The target was the ankyrin repeat-containing protein YAR1 from Saccharomyces cerevisiae.

Target sequence: MGLHSEPLDQEDQDTIILDARAGDLDSLKDIFTTLVSPELLSTCKESESDSTALHMAAANGHIETVRYILETVSRANSAEDLKAFVNEVNKTGNTALHWASLNGKLDVVKLLCDEYEADPFIRNKFGHDAIFEAENSGKEEVETYFLKKYDVEPEDDEEDTQTEGKNSVQITKGTEIEQVTKEATEALREETEKLNINKD

Starting minibinder sequence: KRLIRRILRIIFDYRREHPGDFTKEMRAIYKALLALLDDDDGDEEELDRIALAIYASFARLVARRRASR

Structure prediction before any mutation:
């Protein structure tokens, strides 16, 4: 008897989702090697939120379960379908990366972005990307990771770099530092007032 | 170091909103702030003061580009 390959009923989907949420890697491996065809892993959704197994494992920081889910979906599906799965949104527009970022699961964030090219710029129904979720929830390590990883956007074609960008932006000593600090304080006060209206 | 990250985010968003206006000098500023963020040995008040000074250079560059349009 081969593996079950017909669409799963909701009870079976819920069982798989619960295992992913719990990080029960042994149960997931048993299911998808002995009972259910691996193609169906990506089709499982939690009924209230439409969250996938990846959402649930990622939100809870179950790094080895996340890895297994991604490897299994990768083997059972095309590269195009894997990309869609990695970036799939639930009912509130959140990806697995949103939830991992919100909850500060740095290892999961790195796996999703570095190895599976998860898109950190997808906005949920509140207009928030994953970077915002890390910032707003105070997840400093995740926020720093994003700020470092995505600073390398290709942008400059300045070819004759013999010199000089550093001369025009150098912060040096003396009165220049005091003037620069005053201007920065005023600009940052304006930005902080925008944020305080939204936070306080 | 929360201040440094907030300044980085402001510059990050400027780049995304104004990619044609993001210069090599502005990128050098961003990289300097990243290095400052990695400074685990520095006095936090001094690091914040330096970060504000670096940000003012960025703000001045933005103002110059707006004026030249």
């Amino acid at each position: 008897m081969g593996l079950h390959s017909e669409p799963l009923d909701q009870e079976d989907q819920d069982t798989i989702i619960l295992d992913a949420r719990a990080g029960d890697l042994d149960s997931l491996k048993d299911i998808f090697t002995t009972l259910v065809s691996p193609e169906l892993l990506s089709t499982c959704k939690e009924s209230e939120s439409d969250s996938t197994a990846l959402h649930m494992a990622a939100a809870n920081g179950h790094i080895e379960t996340v890895r297994y889910i991604l490897e299994t979906v990768s083997r059972a599906n095309s590269a195009e379908d894997l990309k869609a799965f990695v970036n799939e949104v639930n009912k509130t527009g959140n990806t697995a990366l949103h939830w991992a970022s919100l909850n500060g699961k740095l290892d999961v964030v790195k796996l999703l972005c570095d190895e599976y090219e998860a898109d950190p710029f997808i906005r949920n129904k509140f207009g928030h990307d994953a970077i915002f979720e890390a910032e707003n929830s105070g997840k400093e390590e995740v926020e720093t990771y994003f700020l470092k990883k995505y600073d390398v956007e290709p942008e400059d074609d300045e070819e004759d770099t013999q010199t000089e960008g550093k001369n025009s932006v150098q912060i040096t000593k003396g009165t220049e530092i005091e003037q620069v600090t005053k201007e920065a304080t005023e600009a940052l006060r304006e930005e902080t007032e925008k944020l305080n209206i939204n936070k306080d | 170091k929360r201040l440094i990250r907030r300044i980085l985010r402001i510059i990050f968003d400027y780049r995304r909103e104004h990619p044609g206006d993001f210069t090599k000098e502005m990128r050098a500023i961003y990289k300097a702030l990243l290095a400052l963020l990695d400074d685990d040995d520095g006095d936090e008040e001094e690091l914040d003061r330096i970060a504000l000074a670096i940000y003012a250079s960025f703000a001045r560059l933005v103002a110059r580009r707006r004026a030249s349009r």

All structures and outcomes here were model-based predictions, and none was tested experimentally.

In trial 1, L34N sharply lowered the predicted affinity for the target. Leu34, on the binder's second helix, had rested against target Asp151, and with Asn there the binder could not be placed reliably. Losing a nonpolar, helix-favoring side chain may have disturbed that contact or the helix itself. The starting design remained the template.

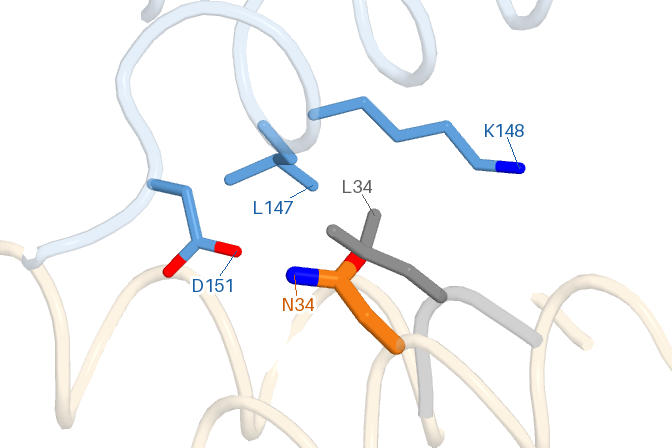
L34N is shown near target Leu147, Lys148 and Asp151, with the old side chain gray, the new one orange and target residues blue. Only one of the repeated predictions is pictured each time, with dashes for its possible hydrogen bonds; the text goes by what most predictions agree on, which may be fewer bonds.

The I10K+R27N+L61A variant in trial 2 was modelled to engage the target less strongly than the template did. Binder Lys10 kept the contact with target Glu191 and added Leu188, while Asn27 traded a faint touch on target residues 151–153 for Pro154. Position 61 stayed off the interface. Binder Arg15 lost target Glu153, but the contacts singled out no cause.

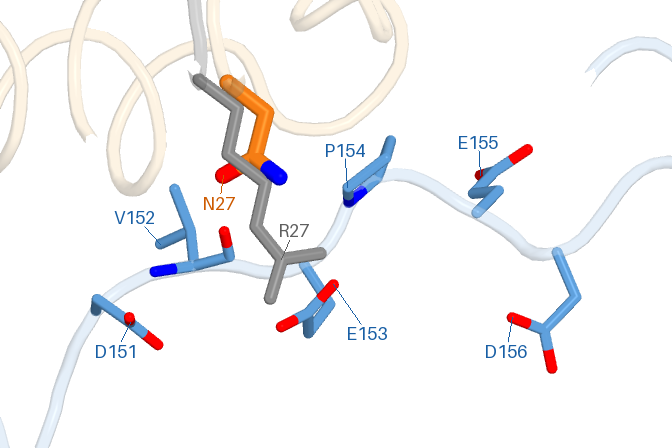
R27N is shown beside the target stretch from Asp151 to Asp156.

In trial 3, R5T+R49T+A53Q compromised predicted affinity. Arg5, on the binder's first helix, had formed salt bridges with target Glu140 and Glu143 and leaned on Leu147; Thr5 only touched Glu143. In a shifted pose, binder Thr49 gained a hydrogen bond to target Thr181, while Gln53 loosened the contact with target Val180. The lost charge pairs were a plausible cost, though not tested alone.

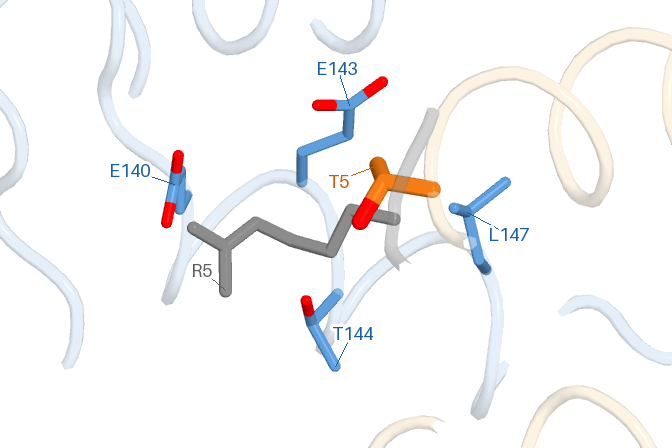
R5T is shown with target Glu140, Glu143, Thr144 and Leu147.

When introduced in trial 4, R5H+D38Q+A56Y severely impaired predicted binding, leaving no trustworthy pose. The substitutions removed the charges that paired binder Arg5 with target Glu140 and Glu143, and binder Asp38 with target Lys148. They also put a large ring where Ala56 had fitted against target Val180 and Ala184. Either lost attraction or crowding could have contributed.

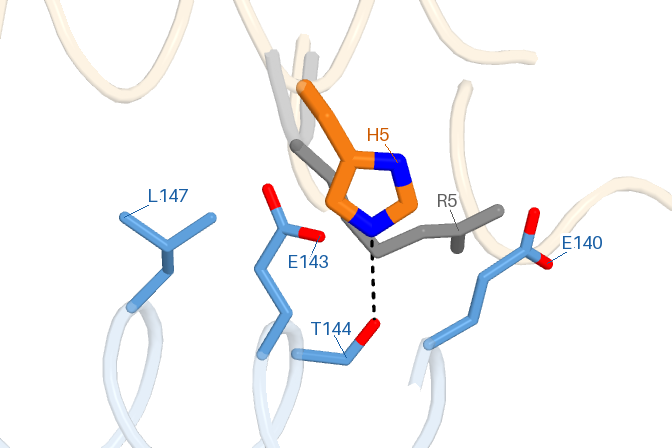
R5H is shown with target Glu140, Glu143, Thr144 and Leu147.

Incorporating I29L+K31R+A35E in trial 5 was predicted to boost affinity slightly. On the binder's second helix, Leu29 met target Val169 as Ile had, Arg31 began to graze target Asp151 and Val152, and Glu35 made no lasting contact. Arginine's reach toward an acidic residue may have helped, although its share was not isolated. This variant became the template.

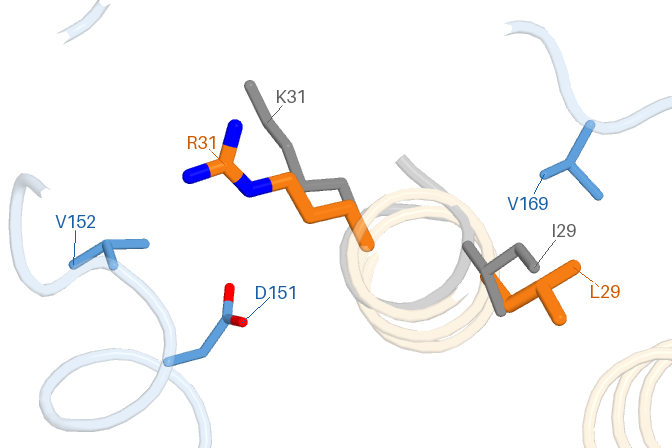
K31R and I29L are shown with target Asp151, Val152 and Val169.

In silico, R15Q lowered affinity in trial 6. Binder Arg15 had only brushed target Tyr150 and Glu153, whereas Gln15 settled against Val152. The pose moved, and binder Arg9 lost both its salt bridge to target Asp129 and its packing against Ile131, which may have outweighed the new contact.

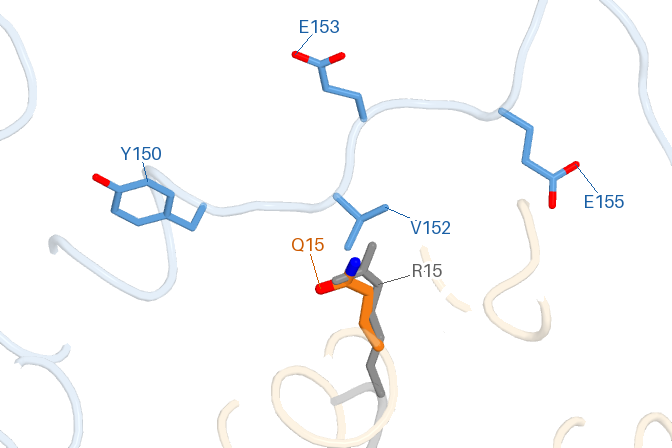
R15Q is shown with target Tyr150, Val152, Glu153 and Glu155.

The F12M variant in trial 7 was predicted to engage the target far more strongly than the template did. Phe12, on the binder's first helix, had sat among target Phe121, Ile131, Leu147 and Tyr150. Met12 kept all but Ile131, and binder Arg9 lost its salt bridge to target Glu135, so added contacts did not explain the gain. A flexible nonpolar chain perhaps fitted this hydrophobic patch better than a rigid ring. F12M was carried forward.

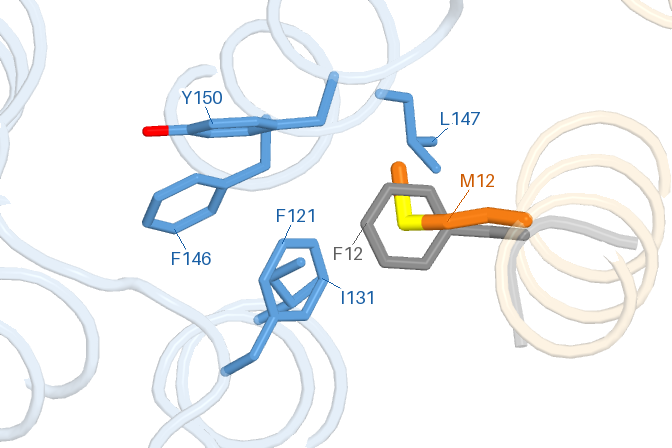
F12M is shown among target Phe121, Ile131, Phe146, Leu147 and Tyr150.

In trial 8, R15Q+L47Q+S57E slightly boosted computed affinity. Binder Gln15 again lay against target Val152, while positions 47 and 57 on the third helix had no stable partner before or after. Because R15Q alone had hurt an earlier template, its effect may have depended on Met12 or been offset by the other two substitutions. All three joined the template.

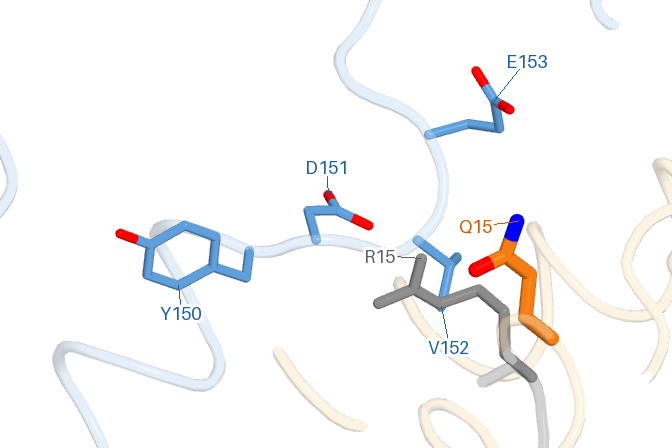
R15Q is shown beside the target stretch from Tyr150 to Glu153.

When introduced in trial 9, R31Q had essentially no effect on predicted binding. Binder Arg31 by now formed a salt bridge with target Asp151; Gln31 hydrogen-bonded to it instead and touched target Lys166. A neutral donor apparently sufficed, and the template kept Arg31.

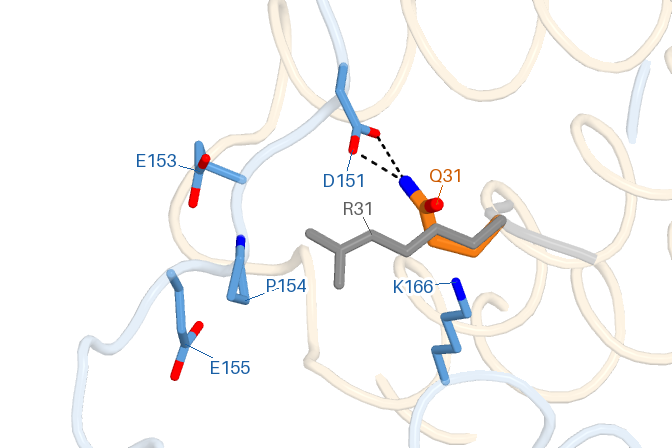
R31Q is shown with target Asp151, Glu153 and Lys166.

Incorporating M12Q+D21E+E25V in trial 10 was expected to reduce affinity. Binder Gln12 kept target Phe121 and hydrogen-bonded to the Tyr150 backbone, but lost Leu147 as the pose shifted. Binder Glu21 stayed clear of the target, and Val25 reached target Asp160 and Thr163. A polar amide in the hydrophobic patch was a likely, though unisolated, liability.

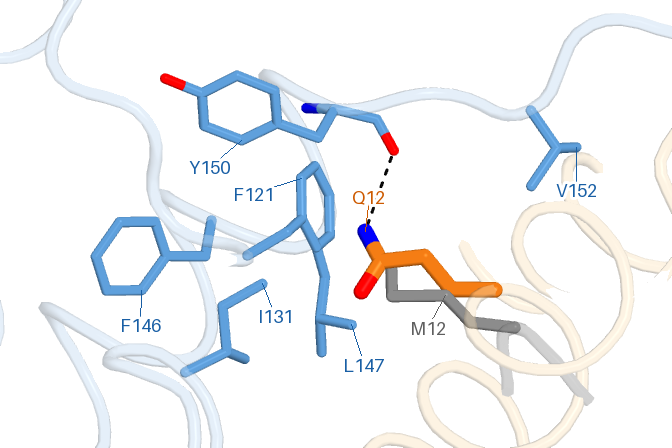
M12Q is shown with target Phe121, Leu147, Tyr150 and Val152.

In silico, R49T+I54Y+Y55W lowered affinity in trial 11. On the binder's third helix, Trp55 kept the tyrosine's contacts with target Ala184, Ala187, Leu188 and Glu191 and added a backbone hydrogen bond. Binder Tyr54 bonded to the backbone of target Lys166, and Thr49 stayed marginal. Losses elsewhere, including the salt bridge from binder Arg6 to target Glu135, may have outweighed these additions.

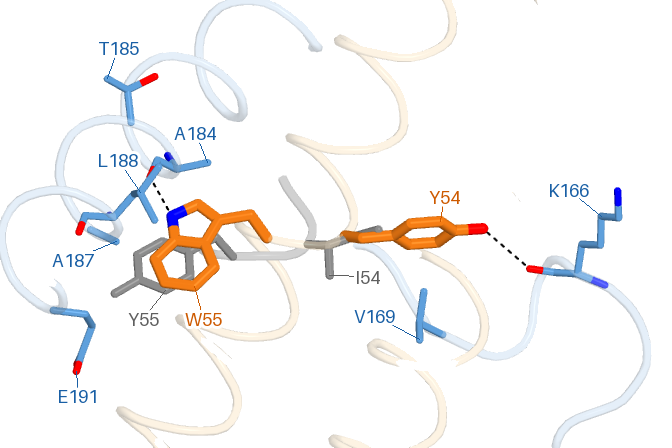
Y55W and I54Y are shown with target Lys166, Val169, Ala184, Leu188 and Glu191.

The I7A+R31K+R66A variant in trial 12 was modelled to engage the target about as strongly as the template did. Binder Lys31 preserved the salt bridge to target Asp151, and Ala7 met target Leu188 in a shifted pose. Removing binder Arg66 relieved a close approach to the like charge of target Lys194, but the set brought no net benefit and was not kept.

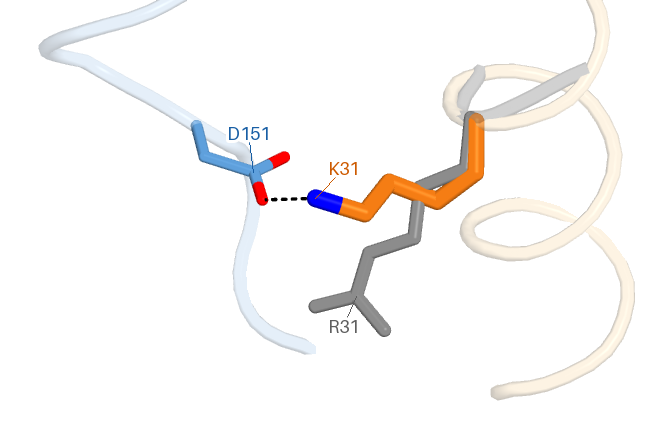
R31K is shown with target Asp151, the old binder overlaid on the new pose.

In trial 13, R16F heavily compromised predicted affinity. Both side chains at this first-helix position lay against target Phe121, but the pose shifted with the ring in place. The contacts did not explain so large a loss; arginine's charge or flexibility may have mattered.

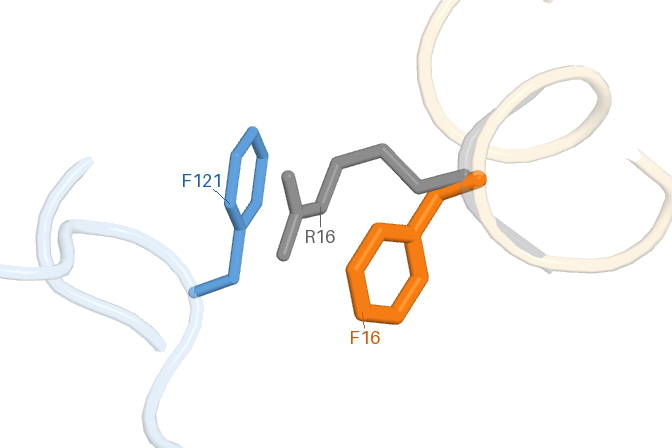
R16F is shown beside target Phe121.

When introduced in trial 14, K24P+R27Q+Y55L left computed binding about unchanged. Binder Pro24 exchanged a salt bridge with target Glu159 for contact with Pro154, and binder Gln27 hydrogen-bonded to target Glu153 and the Val152 backbone. Binder Leu55 retained only target Ala184. Gains and losses may have cancelled in the altered pose, and the template stood.

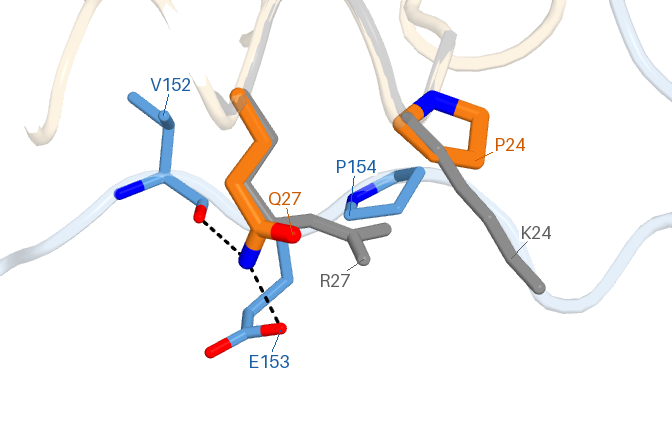
R27Q and K24P are shown with target Val152, Glu153 and Pro154, the old binder overlaid on the new pose.

Incorporating M12L+Q15Y+R31Q in trial 15 was predicted to reduce affinity. Binder Leu12 lost target Leu147, Tyr15 added a hydrogen bond to the backbone of target Glu153, and Gln31 again bonded to target Asp151. Since R31Q alone had been neutral, suspicion fell on the branched Leu12 or the bulky Tyr15.

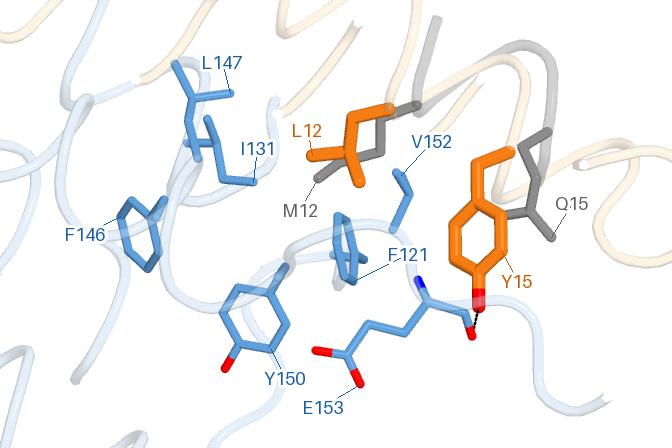
M12L and Q15Y are shown with target Phe121, Leu147, Tyr150, Val152 and Glu153.

In silico, R31E lowered affinity in trial 16. The salt bridge to target Asp151 vanished, the pose moved, and binder Glu31 found no steady partner. Arg, Lys and Gln could all donate hydrogen bonds to that aspartate, whereas Glu was probably repelled by it.

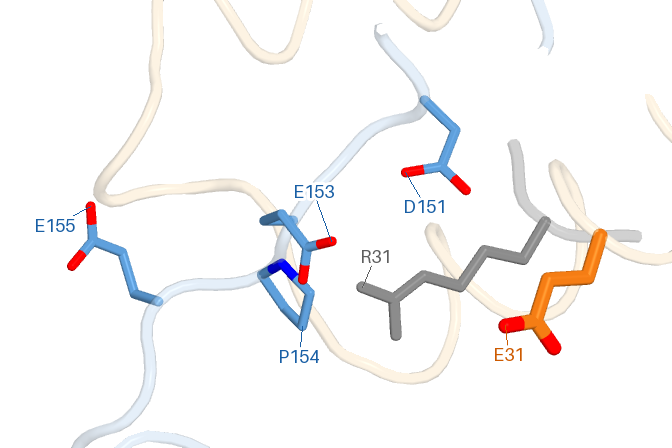
R31E is shown with target Asp151, Glu153, Pro154 and Glu155.

The E25A+R49Y+L52H variant in trial 17 was computed to engage the target less strongly than the template did. Binder Leu52 had packed against target Ala184, and His52 lost that contact. In the changed pose, binder Tyr49 reached target Leu188 and Ala25 skimmed target Asp160. Weaker nonpolar packing at position 52 was one possible cause.

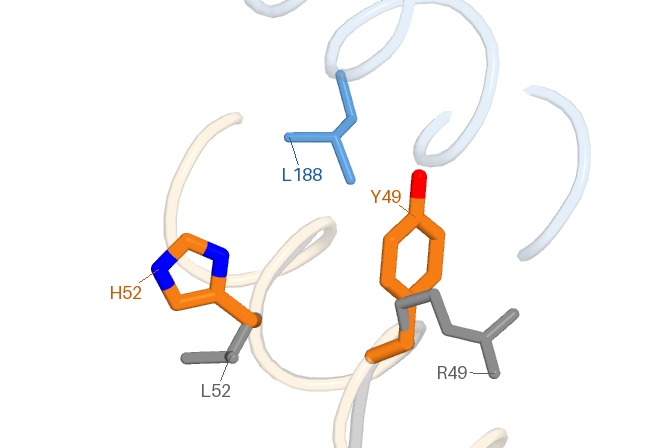
L52H and R49Y are shown with target Leu188, the old binder overlaid on the new pose.

In trial 18, Q15N+Y30K+R66Y severely compromised modelled affinity. Binder Tyr30 had hydrogen-bonded to the backbone of target Leu147 and lain across Asp151 and Val152. Lys30 formed a salt bridge with that aspartate but lost the other two partners. Binder Asn15 kept target Val152, and Tyr66 met target Glu191 and Leu195. Losing Tyr30 seemed the likeliest cause, though no variant isolated it.

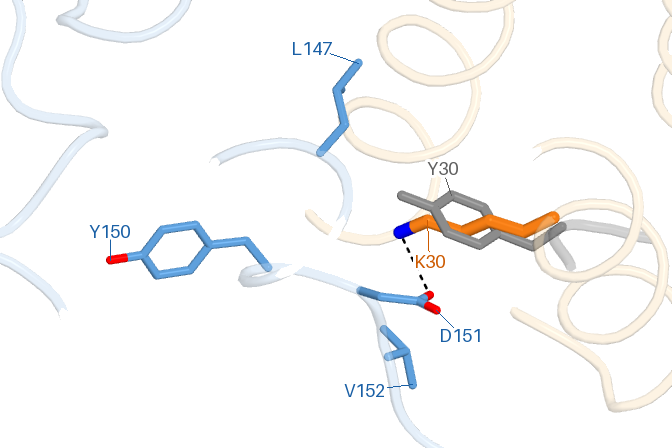
Y30K is shown with target Leu147, Tyr150, Asp151 and Val152.

When introduced in trial 19, F22I+A28M+A53F impaired predicted binding. Each binder residue added a target contact: Ile22 in the loop with Pro154, Met28 with Asn167, and Phe53 with Val180. However, binder Arg27 and Tyr30 both lost target Val152, suggesting that the new contacts displaced more useful ones.

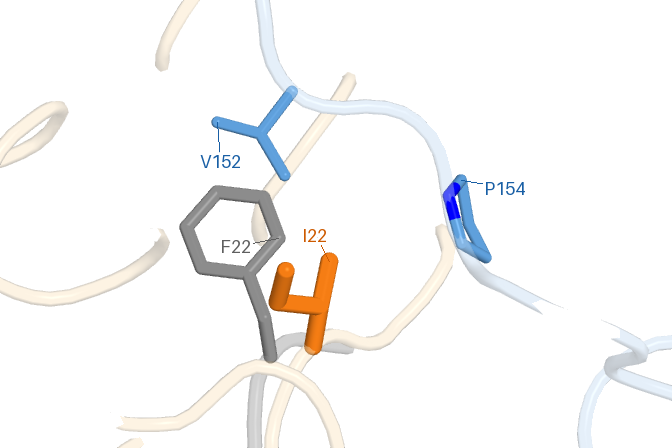
F22I is shown with target Val152 and Pro154.

The best design was the template from trial 8, carrying F12M+R15Q+I29L+K31R+A35E+L47Q+S57E. It had a confidently modelled interface and was predicted to bind far better than the start.

Final sequence: KRLIRRILRIIMDYQREHPGDFTKEMRALYRALLELLDDDDGDEEEQDRIALAIYAEFARLVARRRASR

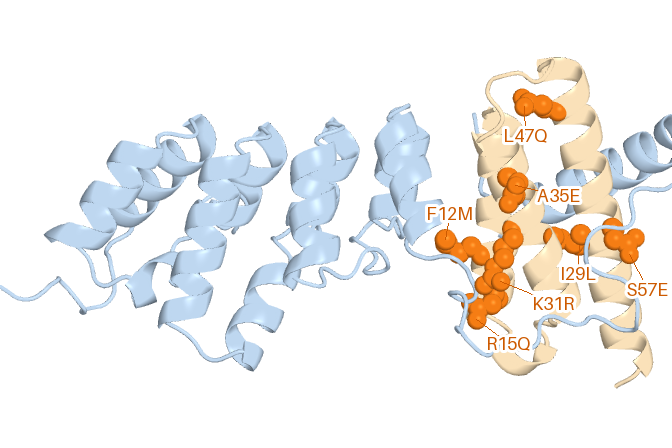
The final complex is shown with the target pale blue, the binder pale orange and side chains that differ from the start as orange spheres.

The predictions most clearly favored a flexible, nonpolar Met at binder position 12, against target Phe121, Leu147 and Tyr150. Single substitutions also supported keeping binder Arg16 and Leu34, and a positive or neutral hydrogen-bond donor at position 31 facing target Asp151. Less directly, combined substitutions favored binder Arg5 opposite target Glu140 and Glu143, Tyr30 at the backbone of target Leu147, Asp38 beside target Lys148, and Leu52 and a small Ala56 against target Ala184. The predictions disfavored Phe at binder position 12 or 16, Glu at 31 and Asn at 34, and gave no reason to add bulk merely to collect more contacts.